A proline sits at the start of a helix on the target, a stress-response A/B barrel domain-containing protein from Actinomycetes. Its nonpolar ring belongs to a site that mixes aromatic, small and acidic side chains, drawn mostly from helices and partly from neighbouring strands.

Target sequence: MTFHHVVAISWTRSIDDSNISAFAIALDQLSAECTELLHAYAHGRDISSRDVSSDYGISAAFHDPTGYAEYDVHPAHIRAKELLSKFAAKYTVVQFEA

Starting binder, an 80-residue miniprotein: GSVEELDRRILALIFEAMRRLEAGAPPEETYQLIAAEAKAQGITALDFLQAVERNEHKMSPDELMAVARTAVRIMRAIEQ

Structure prediction before any mutation:
Amino acid sequence: MTFHHVVAISWTRSIDDSNISAFAIALDQLSAECTELLHAYAHGRDISSRDVSSDYGISAAFHDPTGYAEYDVHPAHIRAKELLSKFAAKYTVVQFEA
Amino acid sequence: GSVEELDRRILALIFEAMRRLEAGAPPEETYQLIAAEAKAQGITALDFLQAVERNEHKMSPDELMAVARTAVRIMRAIEQ
């Protein structure tokens, strides 16, 4: 069973491209440092531009729930969450095993 | 058994581990002891993760970090 962690993010009105790039770099660093915990890690800007769309997505697949728990407390994740708190107006999370 | 009752049991196990560690107990022995108790109650690693997540709003940021880090160690011990 793989543990999936999916996040959809909507930016604050003040967001700019440099903010989004800094966040993307932080996520790249986080996934690189957690590579042994992950089956897959992808993130990026929304390309659909629909009424139901958010602005940015994260799709993470962990080997097990413990892998996600380790990721969650990782120092690189703490830094990414600090950026998220500054840049996101709203985000939603879905977690499931499959 | 309600979800709230399960979560309360899990948080109590995490806090017990934290109290033992603060008192100077050896870390690995502590995690194994608490993991054995959790396993005896049929509590899984996933149950631990969910209990912390469902109750994060009840904790300060510092307390949540300490609880989450302790939970990770117990979860590893459960899976051994």

Every structure and binding outcome described here was computed, and none was measured.

In the starting model, the binder's third helix laid Leu46 and Leu49 against the target's Phe3 and Pro65, while Glu53 hydrogen-bonded to the target's Gln95. Its fourth helix presented Met65, Arg69, Val72, Met75, Arg76 and Glu79 to the target's helical surface. The chains share many residue numbers, so target residues are always labelled as such, and all others belong to the binder.

## Design 1: Positions 72 and 79

Val72→Asn and Glu79→Gly were made together in the fourth helix, and predicted affinity fell sharply from that of the start. Val72 had rested against the target's Ala69 and Glu70, while Glu79 had hydrogen-bonded to the target's Thr66. The variant could not be placed reliably on the target, so its contacts were unknown. One swap made a nonpolar contact polar and the other removed a side chain, but this design could not separate their effects.

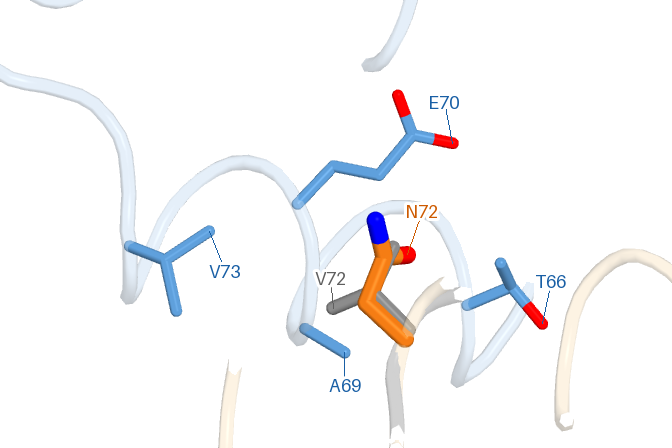
Val72→Asn laid onto the earlier design's pose, with the old side chain in gray, the new one in orange and the target's Thr66, Ala69, Glu70 and Val73 in blue. These views use one predicted model apiece and draw its polar contacts as dashes; the description keeps to bonds found in a majority of the models.

## Design 2: Histidine at 72

With Val72→His alone, the binder was predicted to bind far more weakly than the start. Again no dependable bound arrangement emerged. Histidine is larger and more polar than valine, and probably fitted poorly where the compact side chain had met the target's Ala69 and Glu70. The start remained the best design so far.

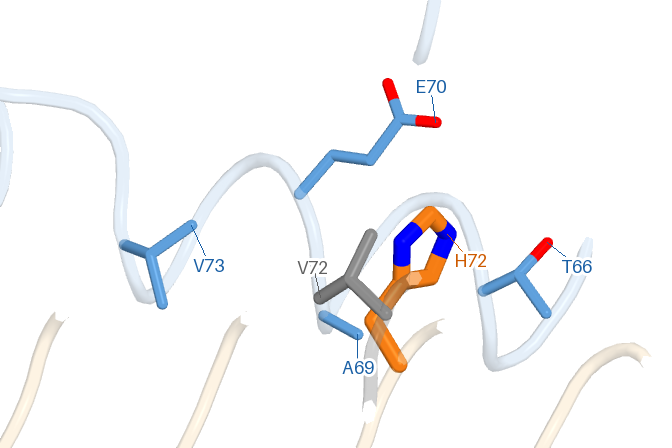
Val72→His beside the target's Thr66, Ala69, Glu70 and Val73.

## Design 3: Positions 45 and 69

Ala45→Pro in the third helix came with Arg69→Lys in the fourth, and predicted affinity rose greatly. Position 45 only grazed the target's Thr66 before and after, and lysine leaned on the target's Val73 as arginine had.

The contacts shifted elsewhere. Leu49 reached the target's Ala69, and Arg76 and Glu79 settled against the target's Thr66, while Met75 and Arg76 lost their packing with the target's Pro65 and Glu70, respectively. Proline restricts the backbone and may have adjusted how the helices sat, but neither swap was tested alone. Both were carried forward.

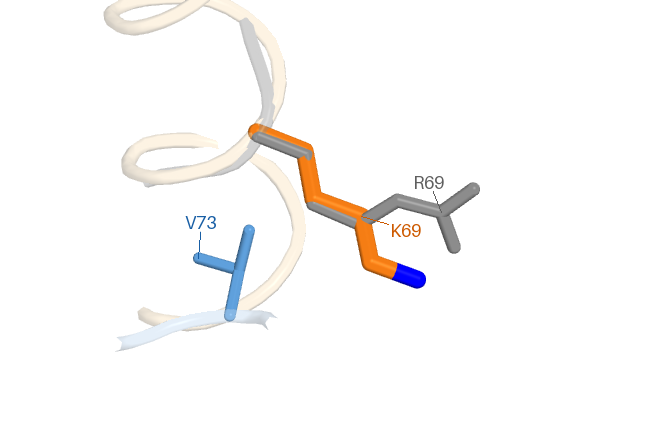
Arg69→Lys next to the target's Val73.

## Design 4: Aspartate at 79

Glu79→Asp left predicted affinity about level with the best design so far. The shorter side chain kept the hydrogen bond to the target's Thr66, though it no longer packed against that residue. Its negative charge also stayed near the target's Asp64, so any repulsion presumably persisted. The swap was not kept.

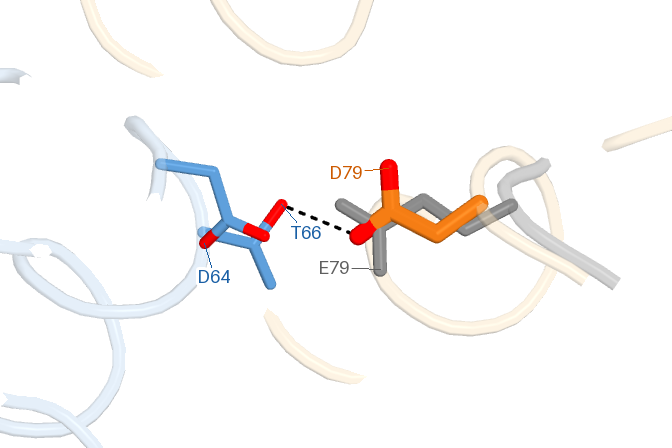
Glu79→Asp with the target's Asp64 and Thr66.

## Design 5: Alanine at 46

Leu46→Ala, in the third helix, produced a steep fall in predicted affinity. Leucine had covered the target's Pro65, and with alanine the complex had no trustworthy predicted arrangement. A lone methyl group probably could not reach far enough to shield the proline ring from water. Leu46 stayed.

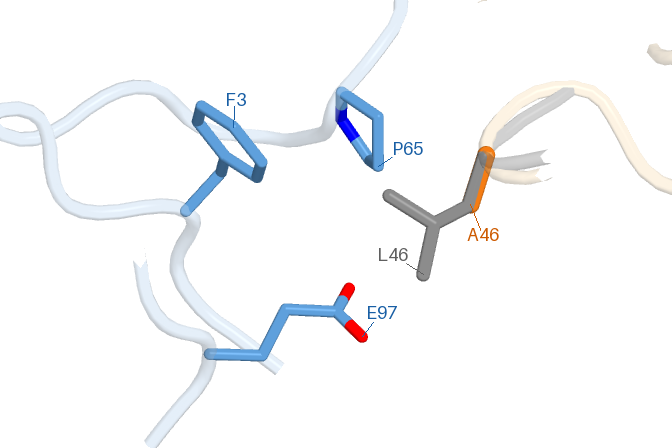
Leu46→Ala laid onto the earlier design's pose, near the target's Phe3, Pro65 and Glu97.

## Design 6: Glycine at 79

Glu79→Gly, this time alone, made little difference to predicted affinity. Glycine had no lasting contact with the target, and Arg76 also drew away from the target's Thr66. The lost hydrogen bond may have been offset by removing a negative charge near the target's Asp64, or both interactions may have been minor. Glu79 was retained.

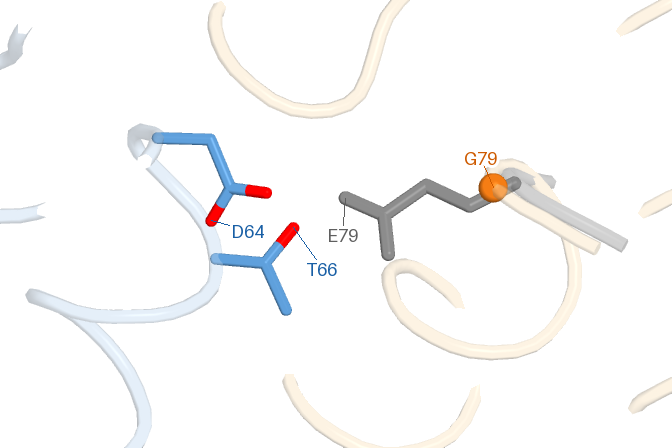
Glu79→Gly near the target's Asp64 and Thr66.

## Design 7: Asparagine at 72

Val72→Asn by itself gave a design predicted to bind much more weakly. Valine's contacts with the target's Ala69 and Glu70 gave way to an uncertain placement of the whole binder. Asparagine is close to valine in size, which suggested that the trouble lay in burying a polar amide. Together with Design 6, this pointed to position 72 as the likely cause of the fall in Design 1.

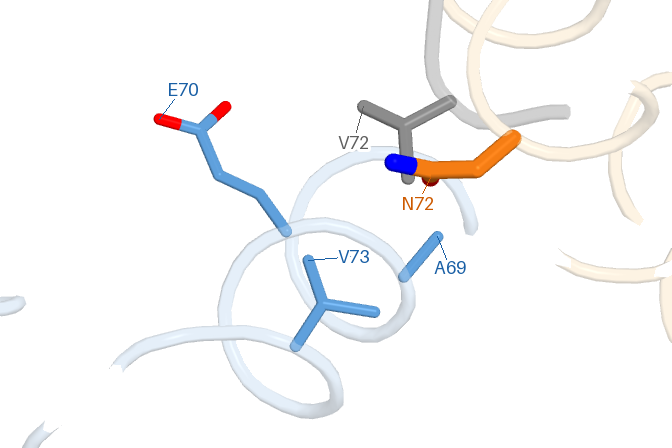
Val72→Asn facing the target's Ala69, Glu70 and Val73.

## Design 8: Glycine at 66

After Ala66→Gly in the fourth helix, predicted affinity was essentially unchanged. Neither residue touched the target consistently. Glycine tends to destabilize helices, but no such cost was evident here, and the best design so far was still Design 3.

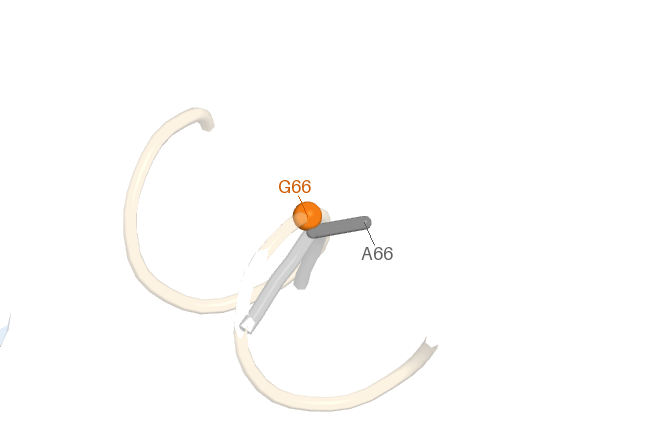
Ala66→Gly, with no target residue close enough to be drawn.

## Design 9: Glutamine at 53

Glu53→Gln, in the third helix, was predicted to make the binder bind more tightly. Both side chains hydrogen-bonded to the target's Gln95, so the contacts alone did not explain the gain. Glutamine keeps glutamate's reach without its charge, which may suit an acidic site and cost less to withdraw from water. The swap was carried forward.

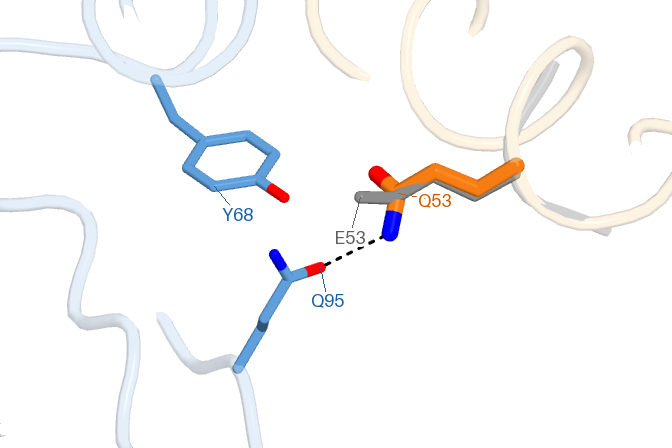
Glu53→Gln with the target's Tyr68 and Gln95.

## Design 10: Positions 65 and 72

Met65→Val was paired with Val72→His, and predicted affinity fell far below that of Design 9. Methionine had stretched to the target's Val73 and Ile78, whereas the shorter valine made no stable contact. His72 did lie against the target's Ala69 and Glu70 this time, but touching need not mean fitting well. Histidine alone had been costly in Design 2, so any added cost from Val65 remained unknown.

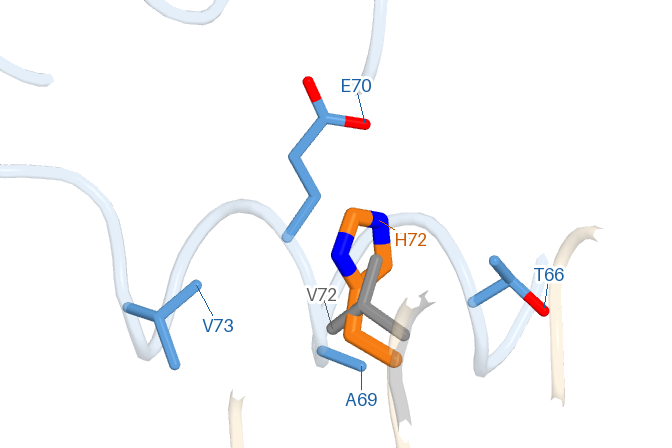
Val72→His among the target's Thr66, Ala69, Glu70 and Val73.

## Design 11: Glutamine at 75

With Met75→Gln in the fourth helix, predicted affinity fell. Methionine had spanned the target's Thr66 and Ala69. Glutamine stayed against the threonine and added a hydrogen bond to it, but lost the alanine. The new bond apparently did not repay the missing nonpolar contact, perhaps because an amide can bond just as well with water. Met75 stayed.

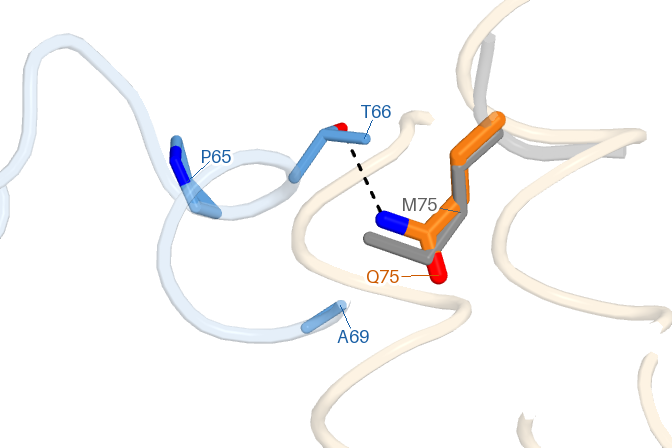
Met75→Gln beside the target's Pro65, Thr66 and Ala69.

## Design 12: Positions 46 and 49

The design combining Leu46→Ile and Leu49→Phe was predicted to bind far more weakly. Ile46 still met the target's Pro65 and also reached its Glu97. Phe49 kept the target's Phe3 and Tyr68, but exchanged the target's Pro65 and Ala69 for its Gln95. Both swaps preserved nonpolar character, so shape was the likelier problem: isoleucine branches nearer the backbone, and phenylalanine carries a broad, rigid ring. Neither could be singled out, and neither was kept.

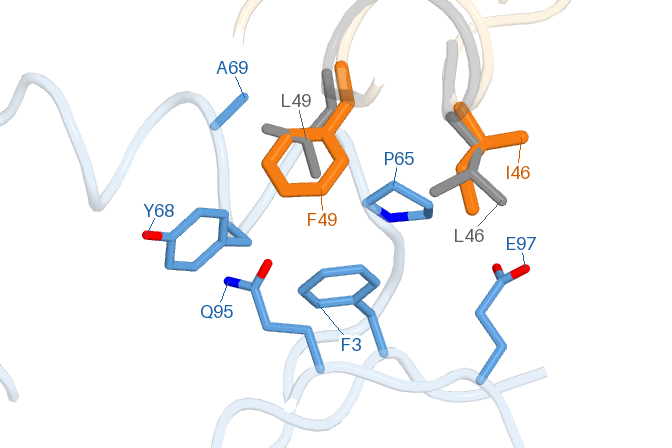
Leu46→Ile and Leu49→Phe with the target's Phe3, Pro65, Tyr68, Ala69, Gln95 and Glu97.

## Design 13: Phenylalanine at 65, lysine at 72

Met65→Phe and Val72→Lys together brought a large fall in predicted affinity. Phe65 preserved the contacts with the target's Val73 and Ile78. Lys72 touched the target's Ala69, Glu70 and now Val73, and Met75 regained the target's Pro65. Lost contacts therefore offered no explanation. Lysine formed no salt bridge with the target's Glu70 and may have been buried with its charge unpaired, although the phenylalanine could also have contributed.

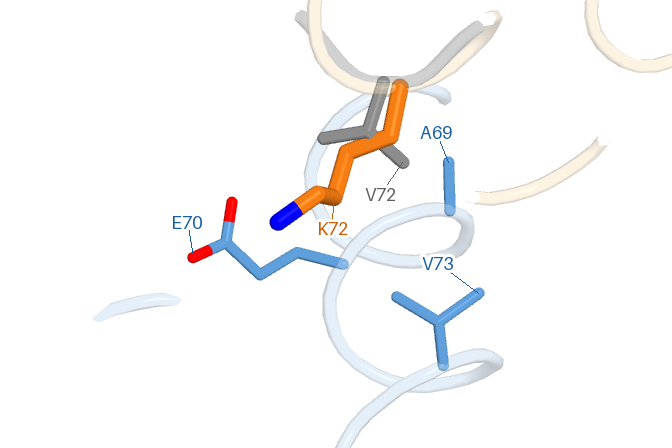
Val72→Lys against the target's Ala69, Glu70 and Val73.

## Design 14: Isoleucine at 72

With Val72→Ile, predicted affinity held roughly steady. Isoleucine kept the target's Ala69 and Glu70 and extended to its Val73. Meanwhile Met65, Lys69 and Met75 lost touch with the target's Ile78, Val73 and Ala69, respectively. A branched nonpolar residue seemed acceptable here, though its extra bulk may have eased its neighbours away from the surface. Design 9 remained the best design so far.

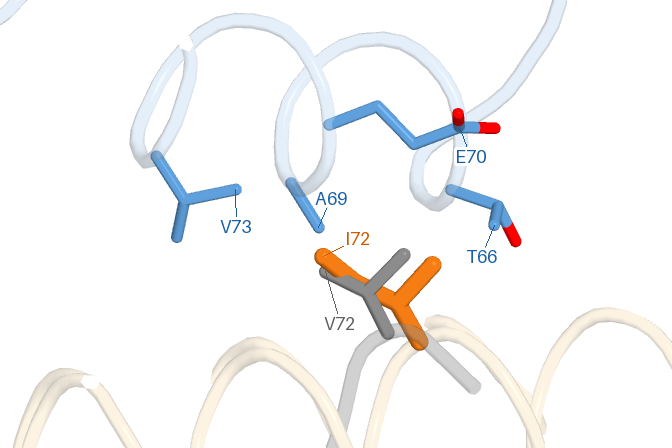
Val72→Ile near the target's Thr66, Ala69, Glu70 and Val73.

## Design 15: Lysine at 68

Ala68→Lys was made in the fourth helix, and predicted affinity rose. Alanine had only brushed the target's Val73. Lysine lay along the target's Val73 and Asp72 and formed a salt bridge with the aspartate. Both parts of the side chain probably helped, the hydrocarbon stem covering surface and the positive tip pairing with an acid. This became the best design so far.

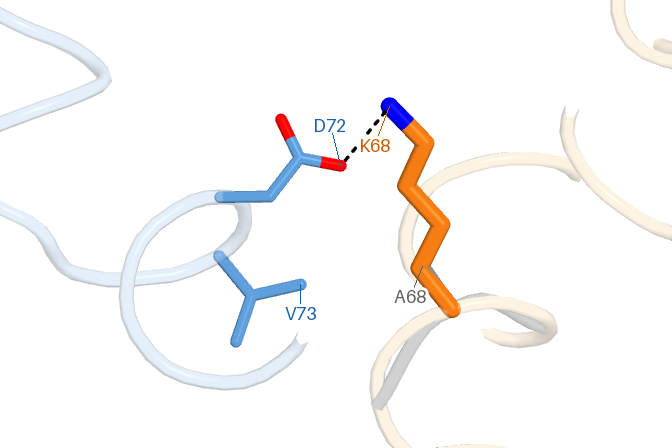
Ala68→Lys with the target's Asp72 and Val73.

## Design 16: Positions 3 and 53

Carrying Val3→Ser and Gln53→Asp, the next design was predicted to bind more weakly. Position 3, in the first helix, had no persistent target contact in either form. At position 53, the shorter aspartate lost the hydrogen bond to the target's Gln95 and put a negative charge near the target's Asp72. That was the more plausible cause, although an effect of Ser3 on the binder's fold could not be excluded. Both swaps were dropped.

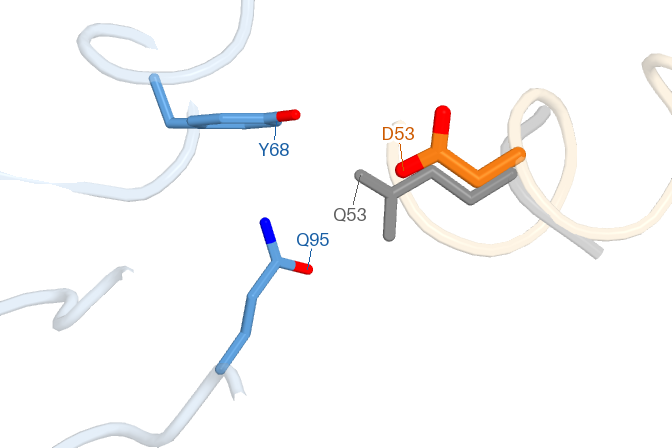
Gln53→Asp beside the target's Tyr68 and Gln95.

## Design 17: Positions 46 and 79

When Leu46→Tyr was combined with Glu79→Asp, predicted affinity fell. Tyrosine kept leucine's contacts with the target's Phe3 and Pro65 and added its Glu97. Asp79 again held the hydrogen bond to the target's Thr66 without the packing, and stayed near the target's Asp64. Since that swap had been neutral in Design 4, suspicion fell on tyrosine, whose bulky ring and hydroxyl may have suited this patch less well.

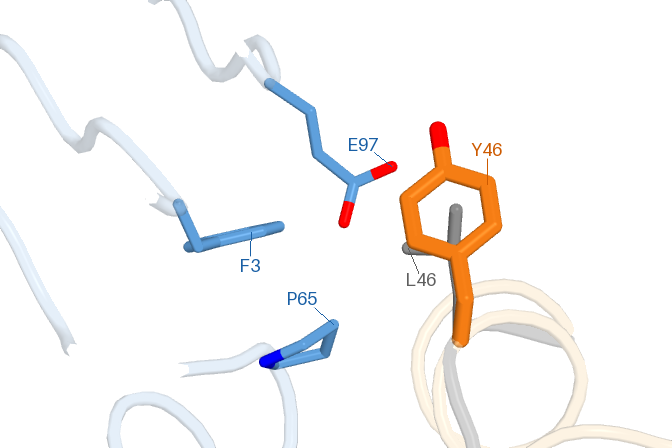
Leu46→Tyr with the target's Phe3, Pro65 and Glu97.

## The best design and what the target favors

Design 15 was the best overall. It carried Ala45→Pro, Glu53→Gln, Ala68→Lys and Arg69→Lys, had a confidently modelled interface, and was predicted to bind far more tightly than the start.

Final sequence: GSVEELDRRILALIFEAMRRLEAGAPPEETYQLIAAEAKAQGITPLDFLQAVQRNEHKMSPDELMAVKKTAVRIMRAIEQ

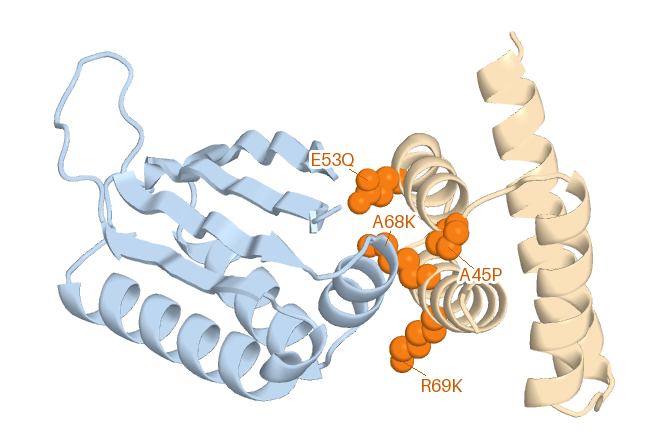
The whole final complex, with the target in pale blue, the binder in pale orange and the side chains that differ from the start as orange spheres.

The predictions favor a nonpolar core of closely fitted side chains. It consists of leucines at 46 and 49 over the target's Phe3 and Pro65, valine or isoleucine at 72 against the target's Ala69 and Glu70, and methionine at 75 across the target's Thr66 and Ala69. Met65 extends this surface to the target's Val73 and Ile78, though its importance was never isolated.

Around that core, they favor a neutral glutamine at 53 for the target's Gln95 and a lysine at 68 for the target's Asp72, alongside the untested salt bridge from Arg76 to the target's Glu70. Pro45 and Lys69 are supported only as a pair, while positions 66 and 79 tolerated the single swaps tried.

The predictions argue against a polar residue at 72, alanine at 46 and glutamine at 75. Less certainly, because those swaps came in pairs, they also argue against lysine at 72, aromatic rings at 46 or 49, and a short acid at 53.